# Fitting a minibinder to the strand edge of an acyl-CoA thioesterase

The surface covered by the binder is centred on an exposed β-strand of an acyl-CoA thioesterase from Xanthobacter tagetidis, with helix and loop residues alongside. Such a site presents backbone groups for hydrogen bonding and a mixture of nonpolar and charged side chains. All structures and outcomes described here are model predictions, untested by experiment.

Target sequence: MERAQDSAGAPEPGAPVSLDIKVRFSDLDASGHLNNANIVKYIEEARILYYKTVTGMAIPRDLDHWVLAEILVSYRAVGRFDDDIRITIKVPWIKRSSAGWAFTLTRLADGALIAEGSGVHVHVDQATGRGSAIPDRWRQAILDHEGIATGAPAG

Starting binder, 82 residues: DDDDDLVLFVDDNHIRLRLRLKKKSAEVETPNLKVEIEYNPKTREVRIRVRPTAPARLDPTIEYDPAEGVVRVDVSLSPVAS

This is the structural model for those sequences.
Amino acid sequence: MERAQDSAGAPEPGAPVSLDIKVRFSDLDASGHLNNANIVKYIEEARILYYKTVTGMAIPRDLDHWVLAEILVSYRAVGRFDDDIRITIKVPWIKRSSAGWAFTLTRLADGALIAEGSGVHVHVDQATGRGSAIPDRWRQAILDHEGIATGAPAG
Amino acid sequence: DDDDDLVLFVDDNHIRLRLRLKKKSAEVETPNLKVEIEYNPKTREVRIRVRPTAPARLDPTIEYDPAEGVVRVDVSLSPVAS
Repeated sequence: MERAQDSAGAPEPGAPVSLDIKVRFSDLDASGHLNNANIVKYIEEARILYYKTVTGMAIPRDLDHWVLAEILVSYRAVGRFDDDIRITIKVPWIKRSSAGWAFTLTRLADGALIAEGSGVHVHVDQATGRGSAIPDRWRQAILDHEGIATGAPAG
Repeated sequence: DDDDDLVLFVDDNHIRLRLRLKKKSAEVETPNLKVEIEYNPKTREVRIRVRPTAPARLDPTIEYDPAEGVVRVDVSLSPVAS
């Protein structure tokens, strides 16, 4: 890891977390294109990176608290072997027990939008499976990173 | 073609389906899981929404085969740890 050289200071607040993935031969479908099943996997890798870098969650242990409530993926263009794909992900909103995610997948070579979408994950009590409050430390880290102002006091 | 095999397998926690894109859309719902597929032939975009009816571990696999003009979706749920 390179030493942070920056008298200019910390990374920009609110910058989307990005992960670059090269499309491998094993990621292709029978037609020779990126298998769209891997697009969901790439999104999950980006979400895990967000958890690690923004909130400091212990991976994989802390992932068990998060369950998917909804995912919407719009497939816009076909990925190809050896493409470099940038997945960007951010959290446009966060509630007591749930958080909304927005993501895009872009081919670096030509800027083509491969896929985009959103999702909702819920923090749960593992014993009951019911939604539970997002721990304050993770919640605050997400709020600070995304620059989200809470409009009303939480109950 | 009459062999549009829209649903290949369904139970409460598992949907496996194949949609020919000329049908443009499909929706399959079980007590625990809903899958919606929309295809826009003008833009050639496939939109897939997967939603458990309650929080659950979700393992979606989506395969878009433009040469055959189909989408295959295989989604299963696991209970949150108990």

The binder approaches mainly through its fifth and sixth strands. On the fifth, Val46, Arg47 and Arg49 meet target Tyr75, Leu72 and Glu70, respectively. On the sixth, Arg57 pairs with target Asp64, Leu58 rests against target Leu68, and Ile62 reaches target Val40 and Tyr75. Each round mutates the baseline, meaning the best binder so far, and is judged against it.

## Round 1: valine 46 to methionine, arginine 57 to serine

With valine 46 changed to methionine and arginine 57 to serine, predicted binding drops. The variant cannot be placed reliably on the target, so its contacts are unknown. Losing the salt bridge to target Asp64 or disturbing the fit against target Tyr75 could be responsible.

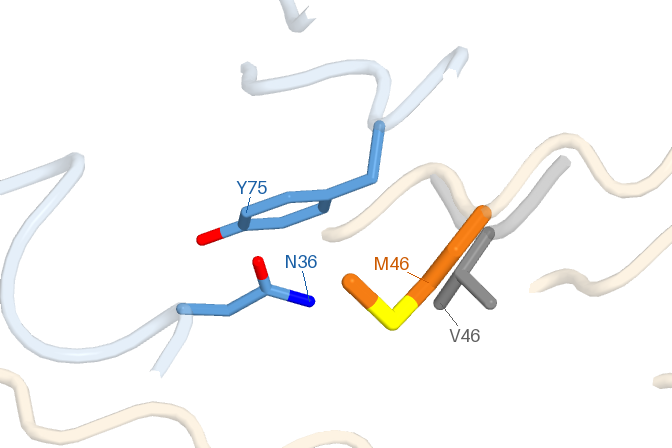
Valine 46 to methionine near target Asn36 and Tyr75, overlaid on the earlier pose, with the old side chain gray, the new one orange and target residues blue. In every panel, a dashed line is a polar contact in that particular model; only those that persist from model to model count as bonds in the text.

## Round 2: glutamate 45 to leucine, tyrosine 64 to threonine

The predicted affinity conferred by glutamate 45 to leucine and tyrosine 64 to threonine trails that of the baseline. Again, no dependable binding arrangement emerges. Binder Glu45 has no consistent partner at this stage, whereas Tyr64 lies against target Asn36. The missing ring is therefore a suspect, though neither mutation is tested alone.

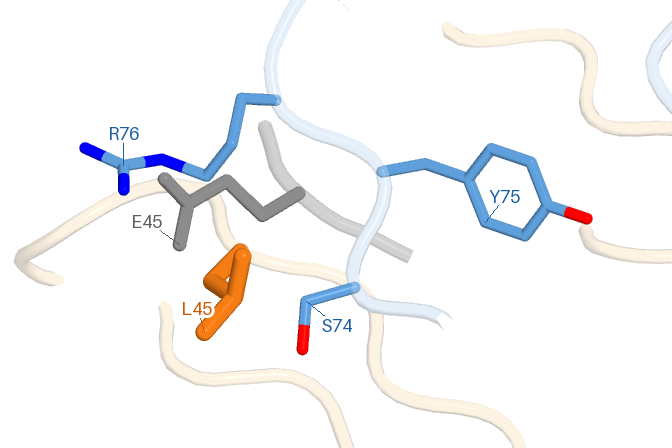
Glutamate 45 to leucine, with target Ser74, Tyr75 and Arg76.

## Round 3: proline 52 to alanine

After proline 52 to alanine, modelled binding improves greatly. Proline, on the fifth strand, only grazes target Leu68; alanine forms a backbone hydrogen bond with target Ala69. Proline lacks an amide hydrogen and restricts the backbone, so replacing it probably lets the two strands pair further.

Nearby, binder Arg47 gains contact with target Ser74, and Arg49 with target Leu72. Binder Arg57 trades its salt bridge to target Asp64 for contact with Val67. Ala52 enters the baseline.

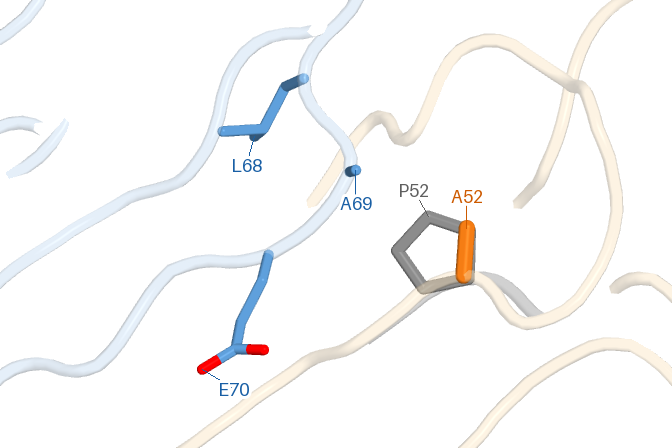
Proline 52 to alanine, with target Leu68, Ala69 and Glu70.

## Round 4: aspartate 65 to serine

With aspartate 65 to serine in place, computed binding stays level. The aspartate, on the sixth strand, sits near the like charge of target Asp29, which serine merely brushes. Any repulsion seems to cost little, and the baseline keeps Asp65.

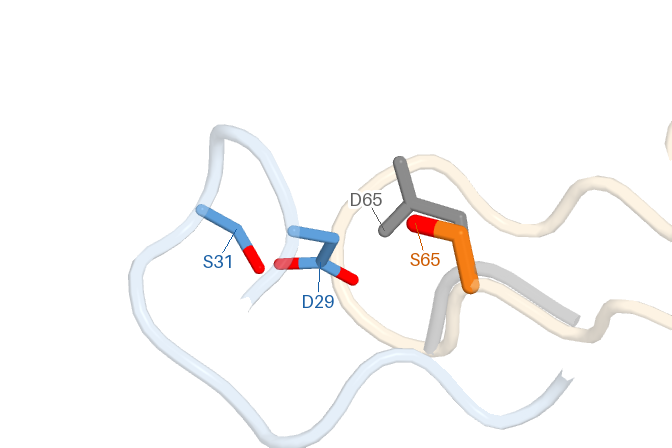
Aspartate 65 to serine, with target Asp29 and Ser31.

## Round 5: alanine 56 to serine, tyrosine 64 to asparagine

When alanine 56 becomes serine and tyrosine 64 becomes asparagine, the model predicts weaker binding. Either loop residue at 56 only skims target Val67 and Leu68. Binder Asn64 still touches target Asn36, but loses the tyrosine's hydrogen bond to it and its contact with target Tyr75.

Binder Arg57 regains its salt bridge, while Leu58 loses a backbone bond to target Leu68. As in round 2, the aromatic ring may matter, but its effect is not isolated.

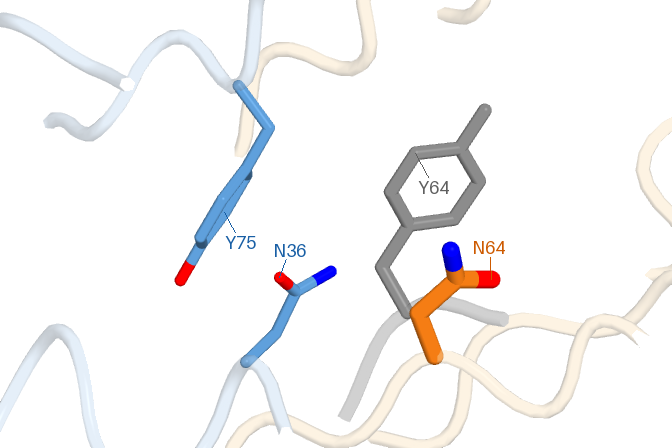
Tyrosine 64 to asparagine, with target Asn36 and Tyr75.

## Round 6: proline 55 to leucine

The affinity expected from proline 55 to leucine exceeds that of the baseline. From the loop between the binder's two contacting strands, proline hardly reaches target Gly129. Leucine extends to target Val122, Val124 and Arg130, and probably helps by covering this largely nonpolar patch.

Binder Arg57 also gains a hydrogen bond to the backbone of target Asp64. The gains appear to outweigh the loss of the backbone bond between binder Leu58 and target Leu68, and of Val80's contact with target Val67. Leu55 is carried forward.

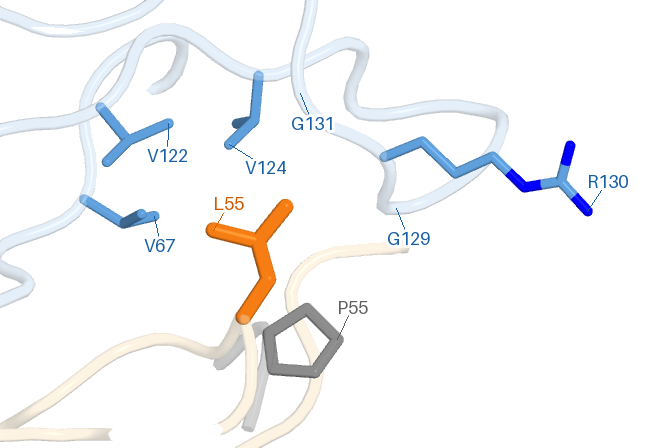
Proline 55 to leucine, with target Val67, Val122, Val124 and Gly129 through Gly131.

## Round 7: alanine 52 to glycine

Following alanine 52 to glycine, predicted binding deteriorates. The backbone bond to target Ala69 survives, and binder Arg51 gains a salt bridge to target Glu70, but Leu55 slips off target Val124. Glycine's flexibility may loosen the end of the strand that positions the leucine. Alanine stays.

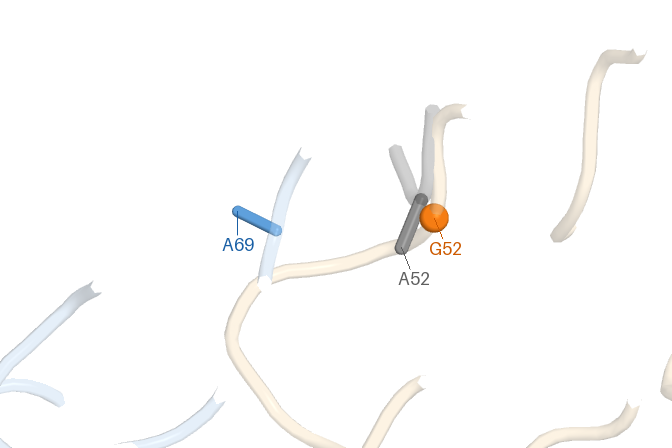
Alanine 52 to glycine, with target Ala69.

## Round 8: glutamate 45 to methionine

With glutamate 45 to methionine, modelled binding is essentially unchanged. In this baseline, the glutamate lies against target Ser74 and Arg76 and hydrogen-bonds to the serine. Methionine covers the same residues while binder Arg47 takes over the hydrogen bond, which may explain the even exchange. Glu45 remains.

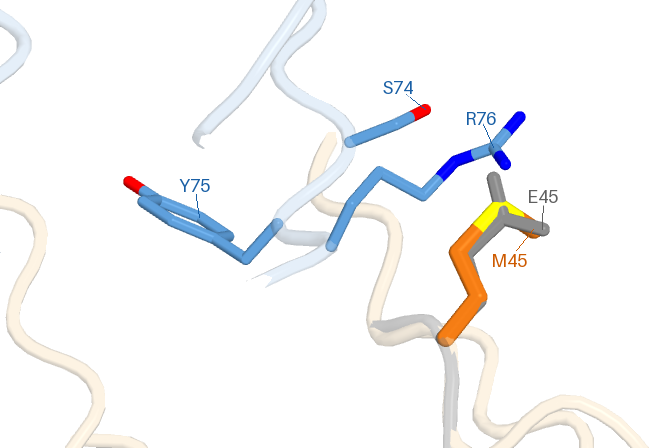
Glutamate 45 to methionine, with target Ser74, Tyr75 and Arg76.

## Round 9: valine 80 to alanine

On changing valine 80 to alanine, binding drops in the model. Valine, in the binder's tail, touches target Val124 and Gly129; alanine reaches only the glycine. As in round 7, a poorer result accompanies lost contact with Val124, suggesting that this nonpolar side chain is worth covering. Val80 is retained.

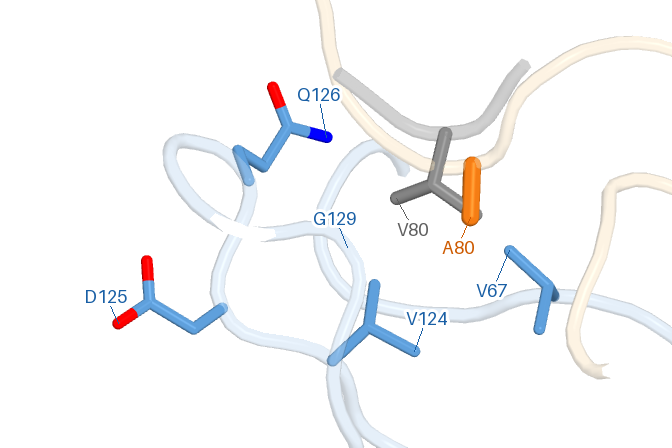
Valine 80 to alanine, with target Val67, Val124, Asp125, Gln126 and Gly129.

## Round 10: alanine 81 to isoleucine

The computed affinity with alanine 81 to isoleucine matches that of the baseline. Alanine skirts the target loop at Gln126, Ala127 and Gly129, and isoleucine brushes only Gln126. The extra bulk apparently finds nothing to fill and is not adopted.

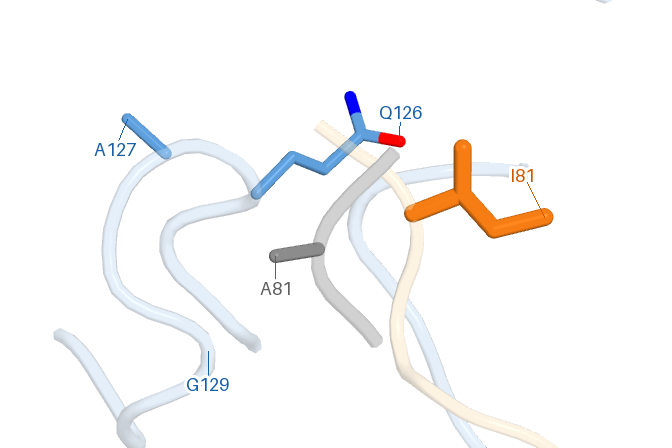
Alanine 81 to isoleucine, with target Gln126, Ala127 and Gly129.

## Round 11: arginine 51 to lysine

After arginine 51 to lysine, predicted binding remains comparable. Both long, positive side chains lie against target Glu70, so arginine's particular head group seems dispensable here. The baseline is unchanged.

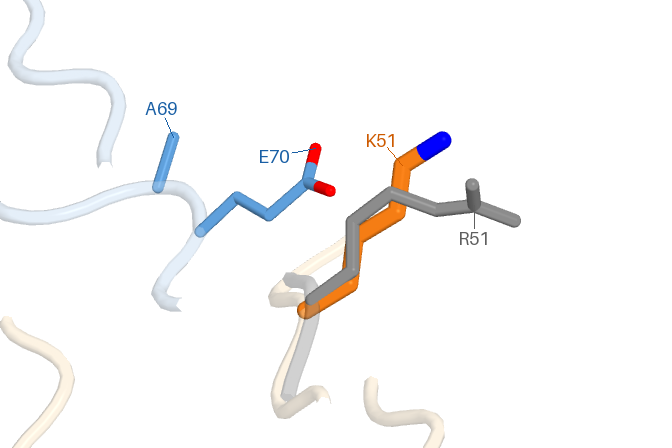
Arginine 51 to lysine, with target Ala69 and Glu70.

## Round 12: alanine 52 to valine, leucine 55 to tyrosine

With alanine 52 to valine and leucine 55 to tyrosine in place, expected binding falls. Binder Val52 keeps the backbone bond and adds side-chain contact with target Ala69. Tyr55, however, leaves target Val122 and Val124, lying against Arg130 and Gly131. Uncovering the valines plausibly outweighs small gains along the strands, although either mutation could contribute.

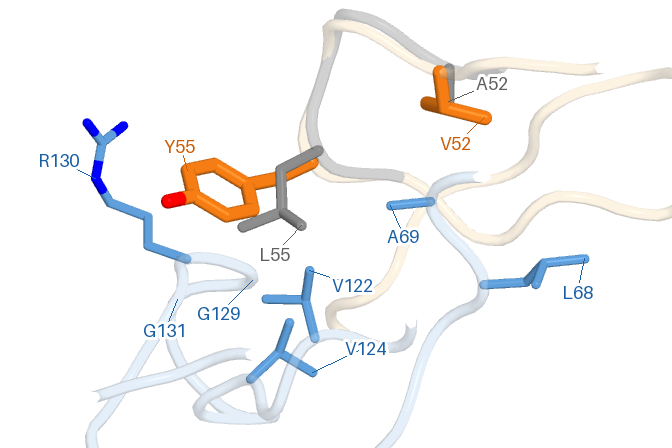
Leucine 55 to tyrosine and alanine 52 to valine, with target residues including Ala69, Val122, Val124 and Arg130.

## Round 13: alanine 52 to methionine, leucine 55 to phenylalanine

When alanine 52 becomes methionine and leucine 55 becomes phenylalanine, predicted binding drops steeply. Binder Met52 retains the backbone bond and presses against target Leu68 and Ala69. Phe55 touches target Val122, Gly129 and Arg130 but misses Val124.

Further away, binder Arg47 and Arg57 lose contact with target Ser74 and Val67, respectively, and Glu45 nears the like-charged target Glu116. The combined bulk may disturb the fit along the whole strand. The baseline keeps Ala52 and Leu55.

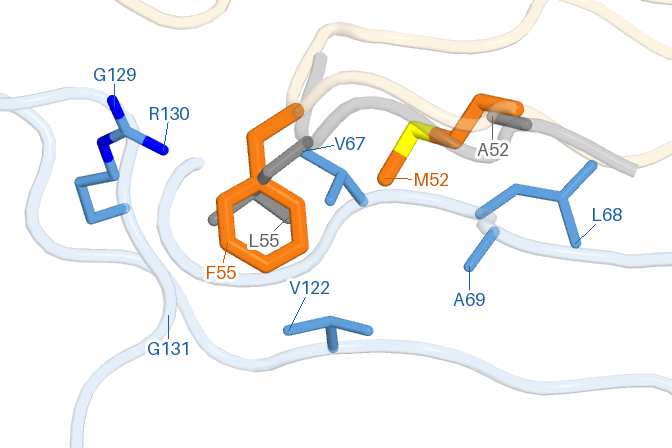
Leucine 55 to phenylalanine and alanine 52 to methionine, with target residues including Leu68, Ala69, Val122 and Arg130.

## Round 14: glutamate 63 to glutamine

The modelled affinity conferred by glutamate 63 to glutamine is on a par with the baseline. Either side chain has only glancing contact with target Ala37, so charge at this sixth-strand position appears unimportant. Glu63 stays.

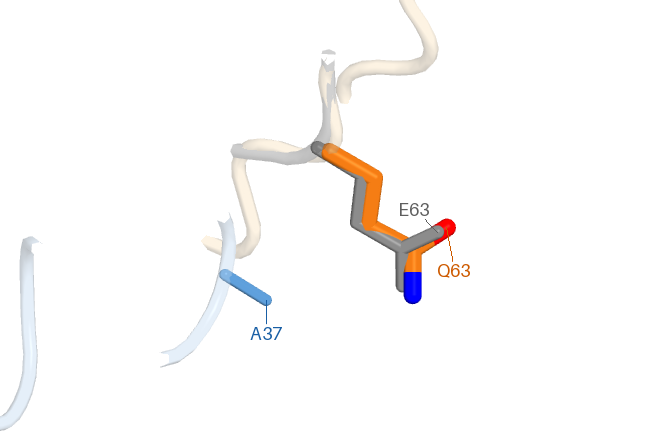
Glutamate 63 to glutamine, with target Ala37.

## Round 15: proline 66 to glutamine

Following proline 66 to glutamine, computed binding is much the same. Both loop residues rest against target Val78. Unlike the earlier proline replacements, this one adds no interaction, and it is not kept.

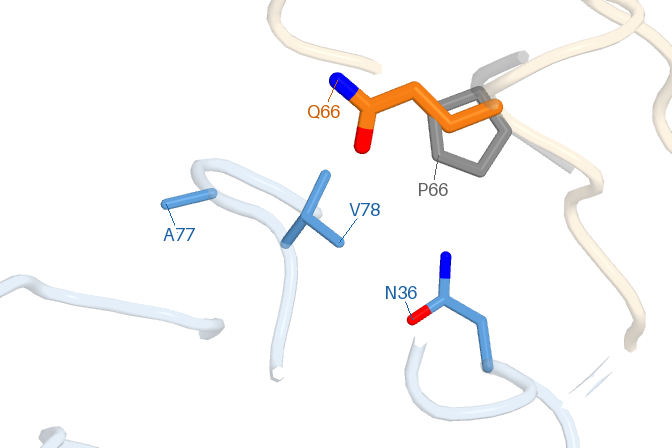
Proline 66 to glutamine, with target Asn36, Ala77 and Val78.

## Round 16: arginine 44 to proline, alanine 81 to glycine

With arginine 44 to proline and alanine 81 to glycine, predicted binding stays level. Binder Arg44 grazes target Tyr75, and proline grazes both Tyr75 and Arg76. Binder Gly81 retains only a faint touch on target Gln126. Both positions seem too peripheral to matter much, and the baseline stands.

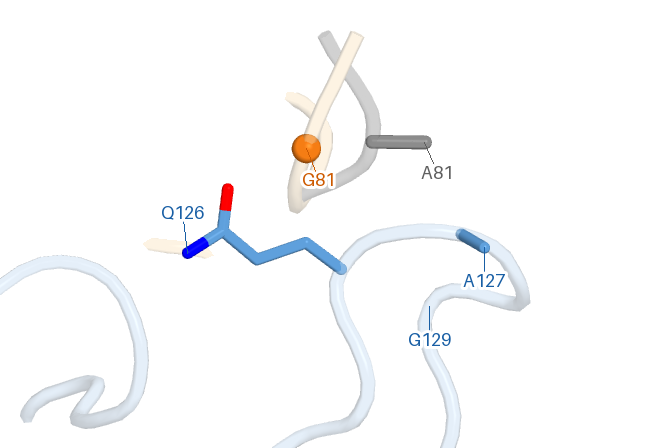
Alanine 81 to glycine, with target Gln126, Ala127 and Gly129.

## Round 17: alanine 52 to tyrosine

On changing alanine 52 to tyrosine, modelled binding drops sharply. The tyrosine lies against target Val67, the backbone bond to target Ala69 disappears, and the binder shifts. Binder Arg44 now pairs with the backbone of target Tyr75 in place of Val46. The ring probably cannot fit within the original strand alignment, and the mutation is discarded.

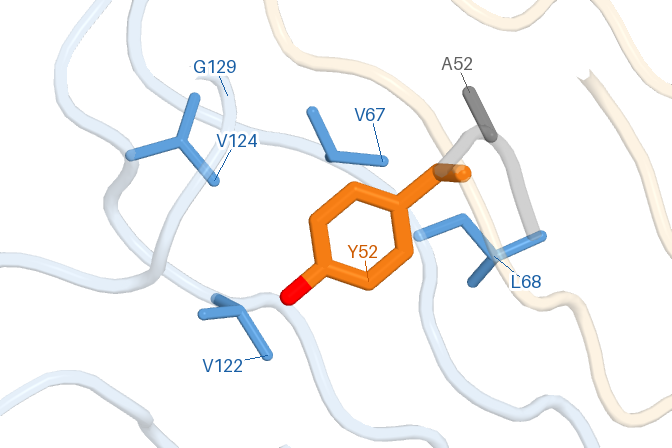
Alanine 52 to tyrosine, with the old binder overlaid on the new pose beside target Val67, Leu68, Val122, Val124 and Gly129.

## Round 18: isoleucine 48 to valine, leucine 58 to methionine

The predicted affinity conferred by isoleucine 48 to valine and leucine 58 to methionine surpasses that of the baseline. Binder Val48 keeps the backbone bond to target Val73 but gives up contact with target Tyr75, which binder Val46 now touches. Met58 extends leucine's contact with target Leu68 to Ala69 as well. A closer nonpolar fit may explain the gain, though the credit cannot be divided. Both mutations enter the baseline.

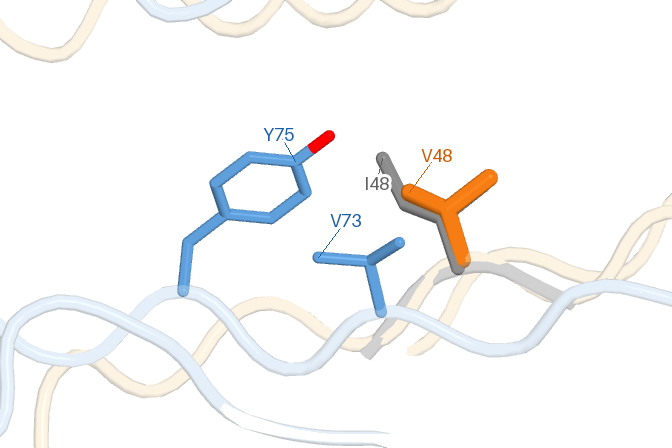
Isoleucine 48 to valine, with target Val73 and Tyr75.

## Round 19: arginine 47 to glutamate, valine 80 to isoleucine

After arginine 47 to glutamate and valine 80 to isoleucine, expected binding remains comparable. Binder Glu47 keeps contact with target Leu72 and hydrogen-bonds to target Ser74, while Glu45 loses its own bond to that serine. Binder Ile80 still covers target Val124 and Gly129 and adds Val67. These exchanges bring no evident net benefit, and neither mutation is adopted.

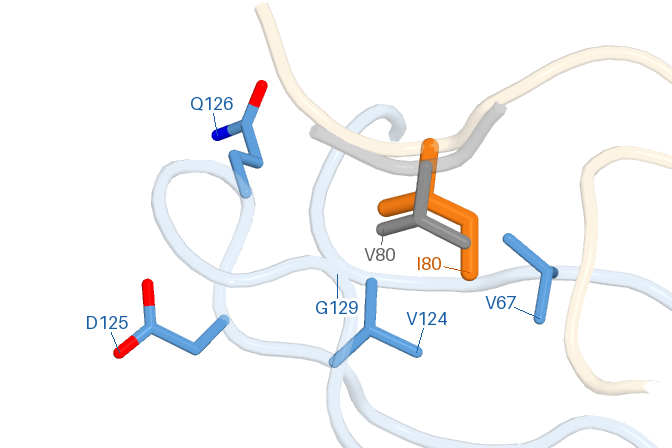
Valine 80 to isoleucine, with target Val67, Val124, Asp125, Gln126 and Gly129.

## The resulting design

The best design is that of round 18, carrying Val48, Ala52, Leu55 and Met58. Its interface is confidently modelled, and it is predicted to bind far better than the starting binder.

Final sequence: DDDDDLVLFVDDNHIRLRLRLKKKSAEVETPNLKVEIEYNPKTREVRVRVRATALARMDPTIEYDPAEGVVRVDVSLSPVAS

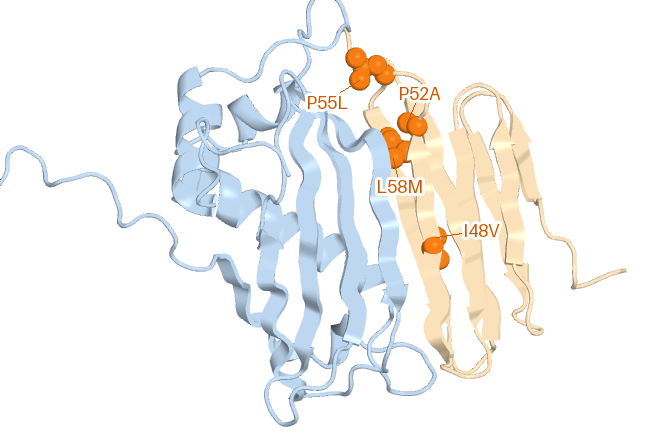
The final complex, with the target pale blue, the binder pale orange and the side chains changed from the start as orange spheres.

## What this target wants from a binder

The predictions favor continuous strand pairing, with the backbones of binder Val46, Val48, Val50 and Ala52 bonded to target Tyr75, Val73, Ile71 and Ala69. Position 52 does best with a small residue that has a free backbone amide. Alanine outperforms proline, glycine and tyrosine, and valine and methionine fare poorly when combined with an aromatic at 55.

They also favor aliphatic cover for the target's valine patch: binder Leu55 over Val122 and Val124, and valine or isoleucine at 80, where alanine falls short. Binder Met58 against target Leu68 and Ala69 is favored together with Val48. Binder Ile62 and Tyr64 flank target Tyr75, and both variants that replace Tyr64 do worse, though each carries another mutation.

Charge appears less decisive. Binder Arg49 and Arg51 complement target Glu70, and Glu45 complements target Arg76, but the substitutions at 51, 63 and 65, and methionine at 45, make little predicted difference. The changes to avoid are chiefly those that interrupt the strand pairing, crowd position 52 or pull a side chain off target Val124.